Biochemist: The target is a DUF7768 domain-containing protein: MQLYKTEANMIRVIVETPFKGATPEEQDANIEYARACAHDCIVNHQEAPFLSHLLYTQKGILDDAIQGERQLGIDAGLVWGTVAEATIVYTDRGVSQGMQYGILNAINANRPIFYRSLGHK

The starting nanobody, numbered sequentially along its chain, is: QVQLQESGGGVVGPGGSLRLACAFSGRTDSITILAWFRQTPGEERDFVAAIIIPLDLISYGDFVEGRFTITRDNAKNTVNLQMNFLKPEDTADYYCAAQTSEGRYGEGFYWGQGTQVTVSS

Structure prediction before any mutation:
Amino acid sequence: MQLYKTEANMIRVIVETPFKGATPEEQDANIEYARACAHDCIVNHQEAPFLSHLLYTQKGILDDAIQGERQLGIDAGLVWGTVAEATIVYTDRGVSQGMQYGILNAINANRPIFYRSLGHK
Amino acid sequence: QVQLQESGGGVVGPGGSLRLACAFSGRTDSITILAWFRQTPGEERDFVAAIIIPLDLISYGDFVEGRFTITRDNAKNTVNLQMNFLKPEDTADYYCAAQTSEGRYGEGFYWGQGTQVTVSS
């Protein structure tokens, strides 16, 4: 087996998508959307995406409903933000309060922000 | 290619008001973010306020506490910052900034040259 080499031209990005839904079904749809956005970053844009809702909010990792754990997830995501070269906001399912916070963090960090859609017209 | 020039800085007593203006020119149709930042010597820039055009969203830094208002005048190609109830800690160089949809990864904002605000007792 040959070891894979790092793609030198891939850009680290923070990806903003919604997570919390009014129903479990809406939340599941947001997670599926996040996966599609991650796919778009990798396949179509040569980006190495980080989406906190595809890691930190997974069962057994952190729970937003437990006091203190929401802040820990936010703090961990901000650490990833320090090495990111851009923030990508996917707008097809609206812009939640959590996404707005991520946008403000990117602005404060002088990180460029790009807005995308998966092609919904 | 956006050029920005600030005006309206000056000296004011505590509790006073100032109105900063930023004139922008060039590819104004491509602007996606208009913002104000401030900086004191030897410190990192602080986020003051932003208009995030694709989202129709206005956001402020926490220290603003309702005292400042950012507005856009499309007819004059300006973004303004109304600053009320000024405190000595608001003393800083104030910079307007813009991002465009045509920016590159790793590029931050286009910046003006700054206007000094001094709040002295």
């Amino acid at each position: 087996m040959q070891l894979y080499k790092t793609e030198a031209n891939m850009i680290r990005v923070i990806v903003e998508t919604p997570f919390k839904g009014a129903t479990p079904e809406e939340q599941d749809a947001n997670i599926e959307y996040a996966r599609a956005c991650a796919h778009d970053c990798i396949v179509n844009h040569q980006e190495a995406p980080f989406l906190s809702h595809l890691l930190y909010t997974q069962k057994g990792i952190l729970d937003d409903a437990i006091q203190g754990e929401r802040q820990l997830g936010i703090d961990a995501g901000l650490v990833w933000g320090t090495v990111a070269e851009a923030t990508i906001v996917y707008t097809d399912r609206g812009v939640s309060q959590g996404m707005q916070y991520g946008i403000l963090n990117a602005i404060n960090a002088n990180r460029p922000i790009f807005y995308r859609s998966l092609g919904h017209k | 290619q956006v050029q920005l020039q600030e005006s309206g800085g000056g000296v004011v007593g505590p509790g006073g008001s100032l109105r900063l203006a930023c004139a922008f020119s060039g590819r104004t149709d491509s602007i996606t973010i208009l913002a104000w930042f401030r900086q004191t010597p030897g410190e990192e820039r602080d986020f003051v306020a932003a208009i995030i055009i694709p989202l129709d969203l206005i956001s402020y830094g926490d220290f603003v506490e309702g005292r400042f208002t950012i507005t856009r005048d499309n007819a004059k190609n300006t973004v303004n910052l109304q600053m009320n109830f000024l405190k000595p800690e608001d003393t800083a160089d104030y910079y307007c900034a813009a991002q465009t949809s045509e920016g590159r990864y790793g590029e931050g904002f286009y910046w003006g040259q700054g206007t000094q605000v001094t709040v002295s007792s």

Structural biologist: All the structures and binding effects we discuss are computed predictions, not measurements.

Biochemist: The binder's Leu57, in CDR2, rests against target Gln100, and its Glu107, in CDR3, grazes target Pro112. Do isoleucine in place of Leu57 and aspartate in place of Glu107 together undermine what the starting design does well?

Structural biologist: Yes, predicted binding is far worse, so the starting design remains the incumbent. No reliable pose emerges, and this pair alone cannot tell us which mutation is responsible.

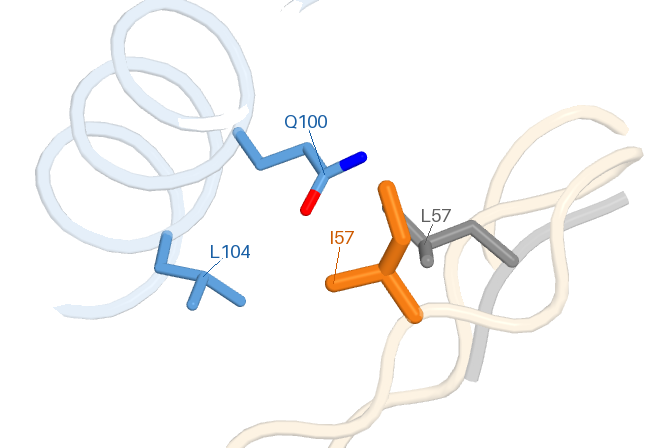
Isoleucine in place of binder Leu57 near target Gln100 and Leu104, with the old side chain gray, the new one orange and target residues blue. Each close-up shows one of several predicted models, with close polar atoms joined by dashes; the discussion ignores those that don't recur across predictions.

Biochemist: Does isoleucine in place of Leu57 alone, at that same contact with target Gln100, improve binding?

Structural biologist: No, it is a large predicted regression, again without a dependable pose. This mutation does harm by itself. Isoleucine is as large as leucine but branches nearer the backbone, so shape probably matters here.

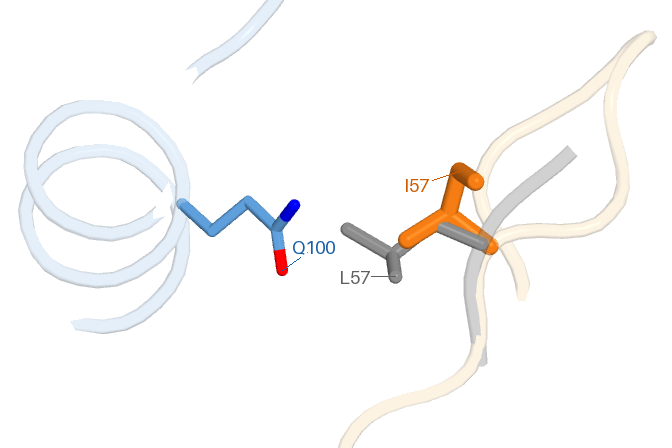
Isoleucine in place of binder Leu57, overlaid on the incumbent's pose beside target Gln100.

Biochemist: Binder Leu55 lies against target Val95 and Tyr115. Is lysine in place of Leu55 favourable, combined with proline in place of Leu57, the partner of target Gln100?

Structural biologist: No, the pair is predicted to be strongly unfavourable, and the binder's placement becomes uncertain. Lysine brings charge to a hydrophobic contact, while proline restricts the backbone; either could be the cause.

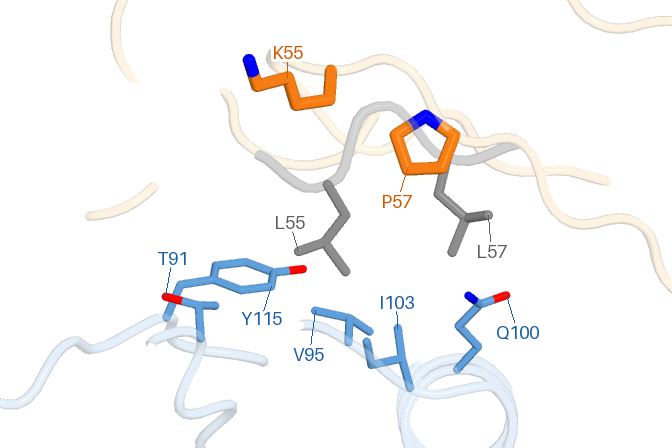
Lysine and proline in place of binder Leu55 and Leu57, overlaid on the incumbent's pose near target Val95, Gln100 and Tyr115.

Biochemist: In CDR3, binder Gly106 makes a backbone-to-backbone hydrogen bond with target Glu85. Does tryptophan in place of Gly106 undermine the incumbent?

Structural biologist: Yes, severely, according to the prediction, which offers no trustworthy pose. The bond needs the two backbones close together, and I suspect that leaves no room for an indole ring.

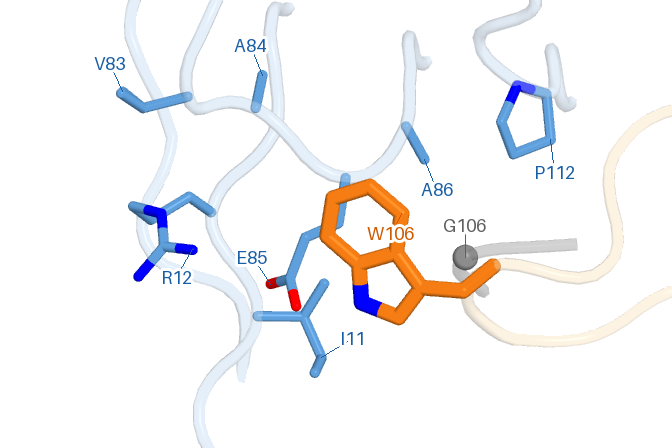
Tryptophan in place of binder Gly106, superimposed on the incumbent's pose near target Ile11, Glu85, Ala86 and Pro112.

Biochemist: Is methionine in place of Gly106, at the same backbone link to target Glu85, an improvement?

Structural biologist: No, computed binding falls steeply, with no settled pose. Even a flexible side chain fares badly, suggesting that the loop needs glycine's small size or its unusual backbone angles.

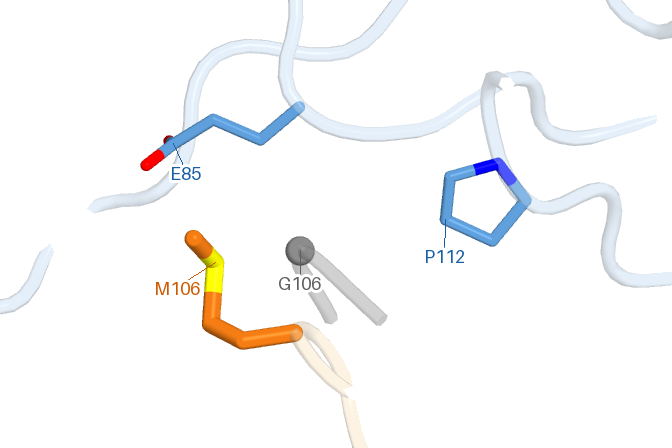
Methionine in place of binder Gly106, superimposed on the incumbent's pose near target Glu85 and Pro112.

Biochemist: Could you say whether arginine in place of Leu57, where the binder meets target Gln100, is favourable?

Structural biologist: It is predicted to be unfavourable, though the loss is smaller than with isoleucine. The pose is too uncertain to assign contacts. Arginine could hydrogen-bond to glutamine in principle, but leucine's shape seems to fit better.

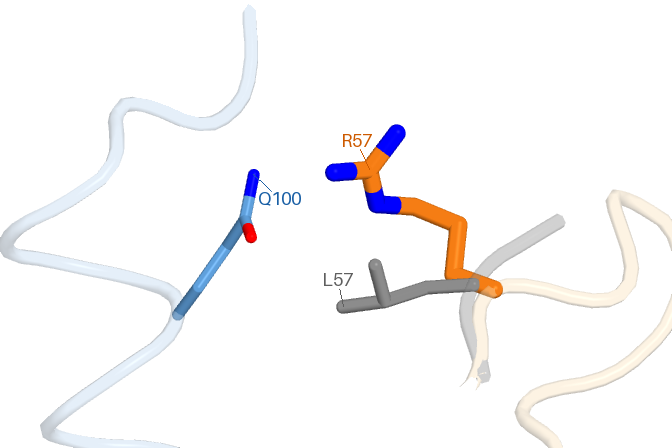
Arginine in place of binder Leu57, laid over the incumbent's pose beside target Gln100.

Biochemist: Binder Pro54, in CDR2, sits against target Tyr115, while binder Arg104, in CDR3, brushes target Pro112 and Phe114. Do isoleucine in place of Pro54 and aspartate in place of Arg104 undermine the incumbent?

Structural biologist: No, they build on it: predicted binding improves, and both enter the new incumbent. Ile54 still meets target Tyr115, and Asp104 only skims the same residues as arginine did. The contacts do not explain the gain, and neither mutation can take the credit from this comparison.

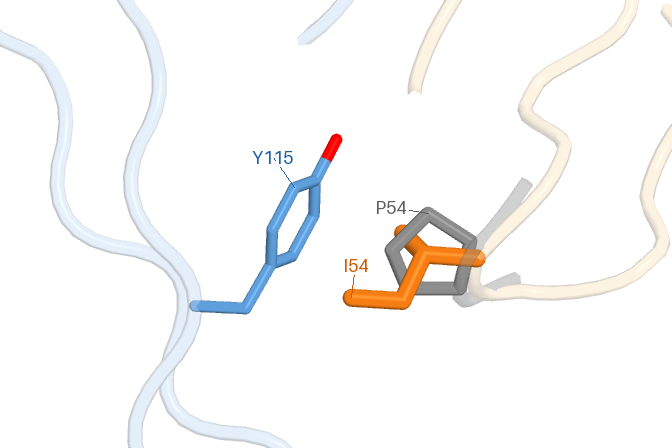
Isoleucine in place of binder Pro54, beside target Tyr115.

Biochemist: Binder Ser59, in CDR2, contacts Leu104 on a target helix. Does glutamine in place of Ser59 represent an improvement?

Structural biologist: Yes, a predicted improvement, and it is carried forward. In this model Gln59 touches target Gln100 and Leu104 only lightly. Its longer polar side chain may reach the helix more easily, but such faint contacts leave the reason open.

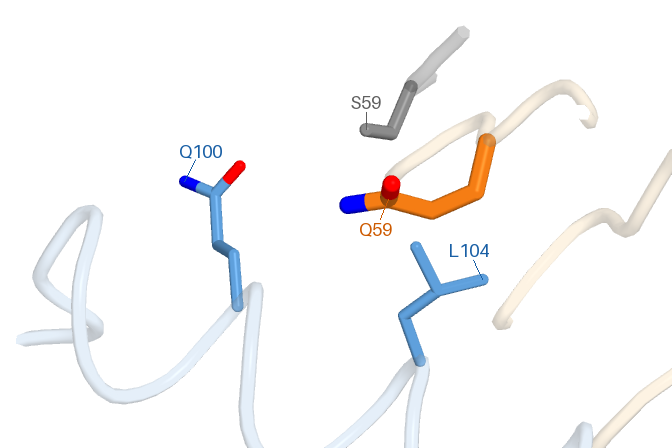
Glutamine in place of binder Ser59, near target Gln100 and Leu104.

Biochemist: The incumbent's Ile54 leans on target Tyr115. Is proline in place of Ile54, restoring the starting residue, favourable?

Structural biologist: Yes, modelled binding improves, and this becomes the incumbent, retaining Asp104 and Gln59. Proline keeps the contact with target Tyr115, and its ring may steady CDR2. That hints that the earlier paired gain comes from Asp104, although no design tests it alone.

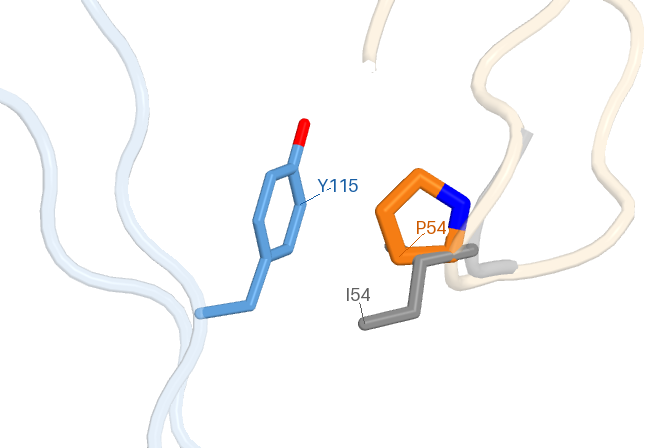
Proline in place of binder Ile54, beside target Tyr115.

Biochemist: Binder Tyr105, in CDR3, nestles among target Ile11, Val13, Glu47, Ala86 and Phe114, and hydrogen-bonds to that glutamate. Does leucine in place of Tyr105 undermine the incumbent?

Structural biologist: Yes, the predicted loss is large. Leucine keeps only target Ile11 and Phe114 as partners and cannot make the hydrogen bond. Elsewhere, binder Gly106 loses its bond to target Glu85, and binder Gln59 its packing against target Leu104. Hydrophobicity apparently cannot replace tyrosine's ring and hydroxyl.

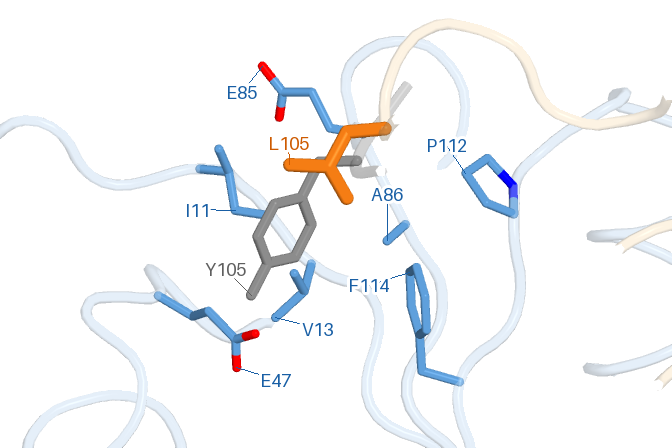
Leucine in place of binder Tyr105, among target Ile11, Val13, Glu47, Ala86 and Phe114.

Biochemist: Binder Ile33, in CDR1, presses against target Ile107 and Ile113, and binder Leu57 against target Gln100. Is valine in place of Ile33, with glutamine in place of Leu57, an improvement?

Structural biologist: No, a major regression in predicted binding. Gln57 still meets target Gln100, but Val33 merely grazes target Ile107 and Tyr115. The shorter side chain plausibly loosens hydrophobic packing, though the two mutations' effects cannot be separated.

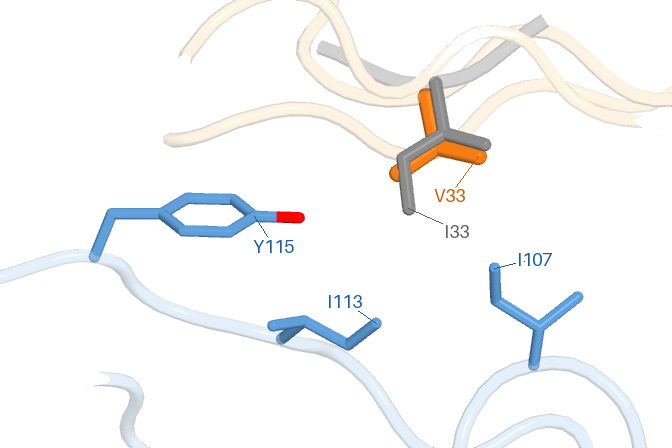
Valine in place of binder Ile33, near target Ile107, Ile113 and Tyr115.

Biochemist: Binder Gly108, in CDR3, makes only glancing contact with target Asn110. Is tyrosine in place of Gly108 favourable?

Structural biologist: No, it is computed to be highly unfavourable, and no convincing pose results. A residue with little direct contact can still matter; this glycine may let the loop bend close to the target.

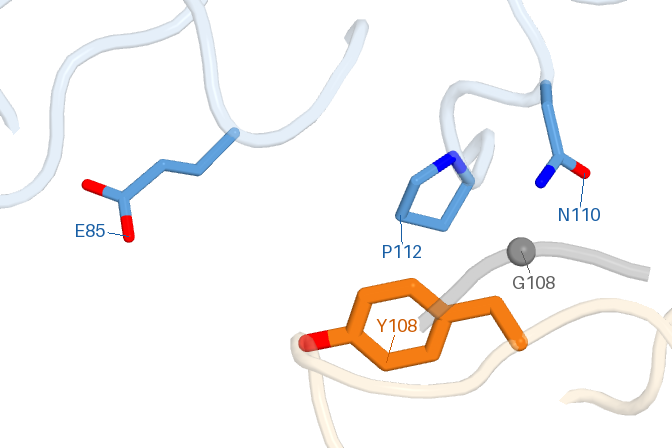
Tyrosine in place of binder Gly108, overlaid on the incumbent's pose near target Glu85, Asn110 and Pro112.

Biochemist: Binder Tyr105 bonds to target Glu47 amid hydrophobic neighbours. Does arginine in place of Tyr105 undermine that arrangement?

Structural biologist: Yes, expected binding drops sharply. Arginine holds no consistent target contact, and the bond between binder Gly106 and target Glu85 disappears again. Despite the nearby negative charge, the site seems to prefer tyrosine, which may also hold the adjacent backbone in position.

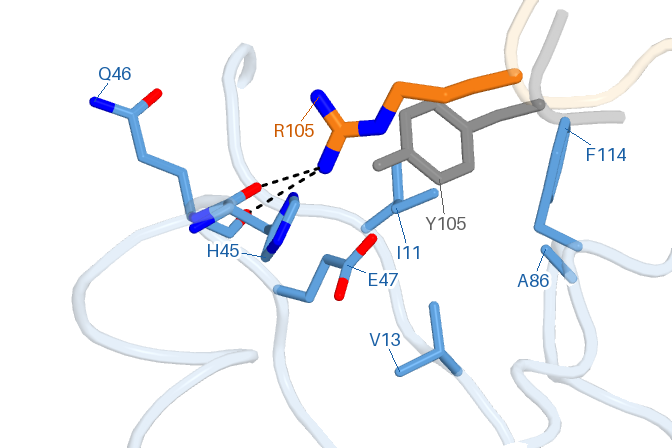
Arginine in place of binder Tyr105, near target Ile11, Val13, Glu47 and Phe114.

Biochemist: In the incumbent, Thr32 of CDR1 rests on target Tyr115. Does alanine in place of Thr32 improve binding?

Structural biologist: No, it is predicted to bind far worse. Alanine has no persistent target contact. Binder Phe47 and Ile52 also lose their packing against target Ile107, as does binder Gln59 against target Leu104. Threonine may therefore help seat this whole face of the nanobody.

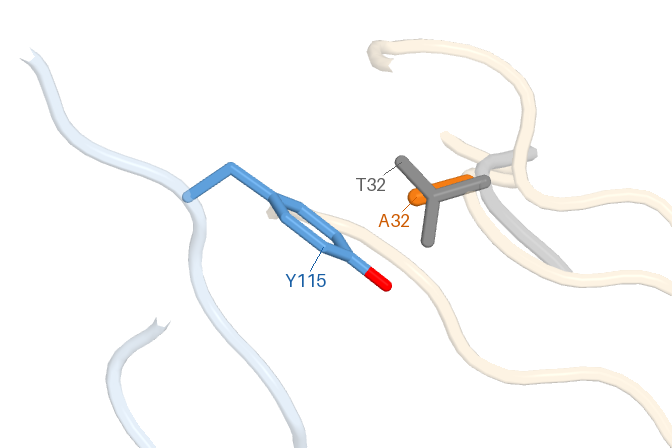
Alanine in place of binder Thr32, beside target Tyr115.

Biochemist: Could you say whether leucine in place of Gly108, where the binder just brushes target Asn110, is favourable?

Structural biologist: It is very unfavourable in the prediction, with no well-defined pose. Both aromatic and aliphatic bulk do badly here, consistent with a need for space or backbone freedom.

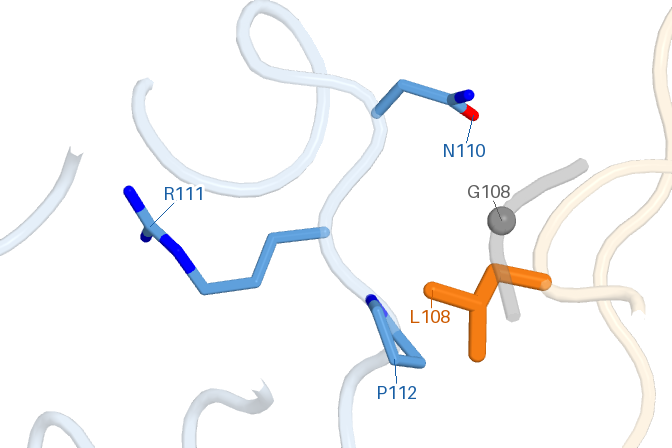
Leucine in place of binder Gly108, laid over the incumbent's pose near target Asn110, Arg111 and Pro112.

Biochemist: Which design is best overall?

Structural biologist: The one with aspartate in place of Arg104 and glutamine in place of Ser59: QVQLQESGGGVVGPGGSLRLACAFSGRTDSITILAWFRQTPGEERDFVAAIIIPLDLIQYGDFVEGRFTITRDNAKNTVNLQMNFLKPEDTADYYCAAQTSEGDYGEGFYWGQGTQVTVSS

It is predicted to bind far better than the start, with a confidently modelled interface. Here Gln59 lies against target Leu104 and hydrogen-bonds to the backbone of target Gln100.

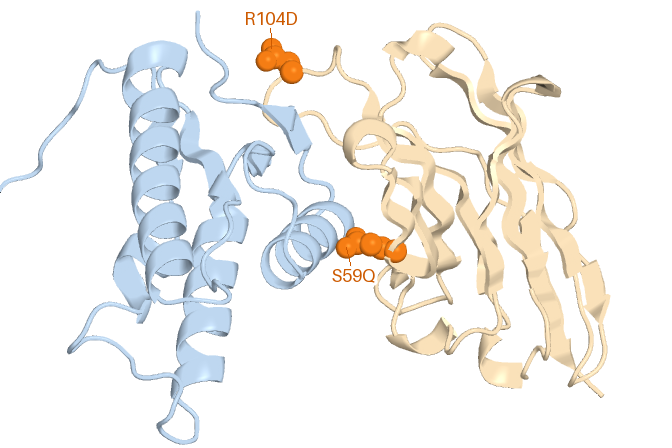
The whole final complex, with the target pale blue, the binder pale orange and side chains that differ from the start as orange spheres.

Biochemist: What does this target want from a binder?

Structural biologist: The predictions favour hydrophobic cover for target Ile103, Leu104, Ile107 and Ile113, supplied by binder Ile33, Ile52 and the framework's Phe37 and Phe47. Around target Tyr115 they favour the binder's threonine at 32, proline at 54 and leucine at 55. Beside target Gln100, they prefer leucine at binder position 57 and glutamine at 59.

In CDR3, they favour tyrosine at 105, combining aromatic packing with a hydrogen bond to target Glu47, glycines at 106 and 108, and probably aspartate at 104. Binder Gln99 adds hydrogen bonds to the backbone of target Arg111 and Ile113, and binder Phe109 a backbone bond to target Asn110.

They argue against adding bulk at either glycine, exchanging the binder's Tyr105 for leucine or arginine, trimming its Thr32 to alanine, or assuming that isoleucine can stand in for its Leu57.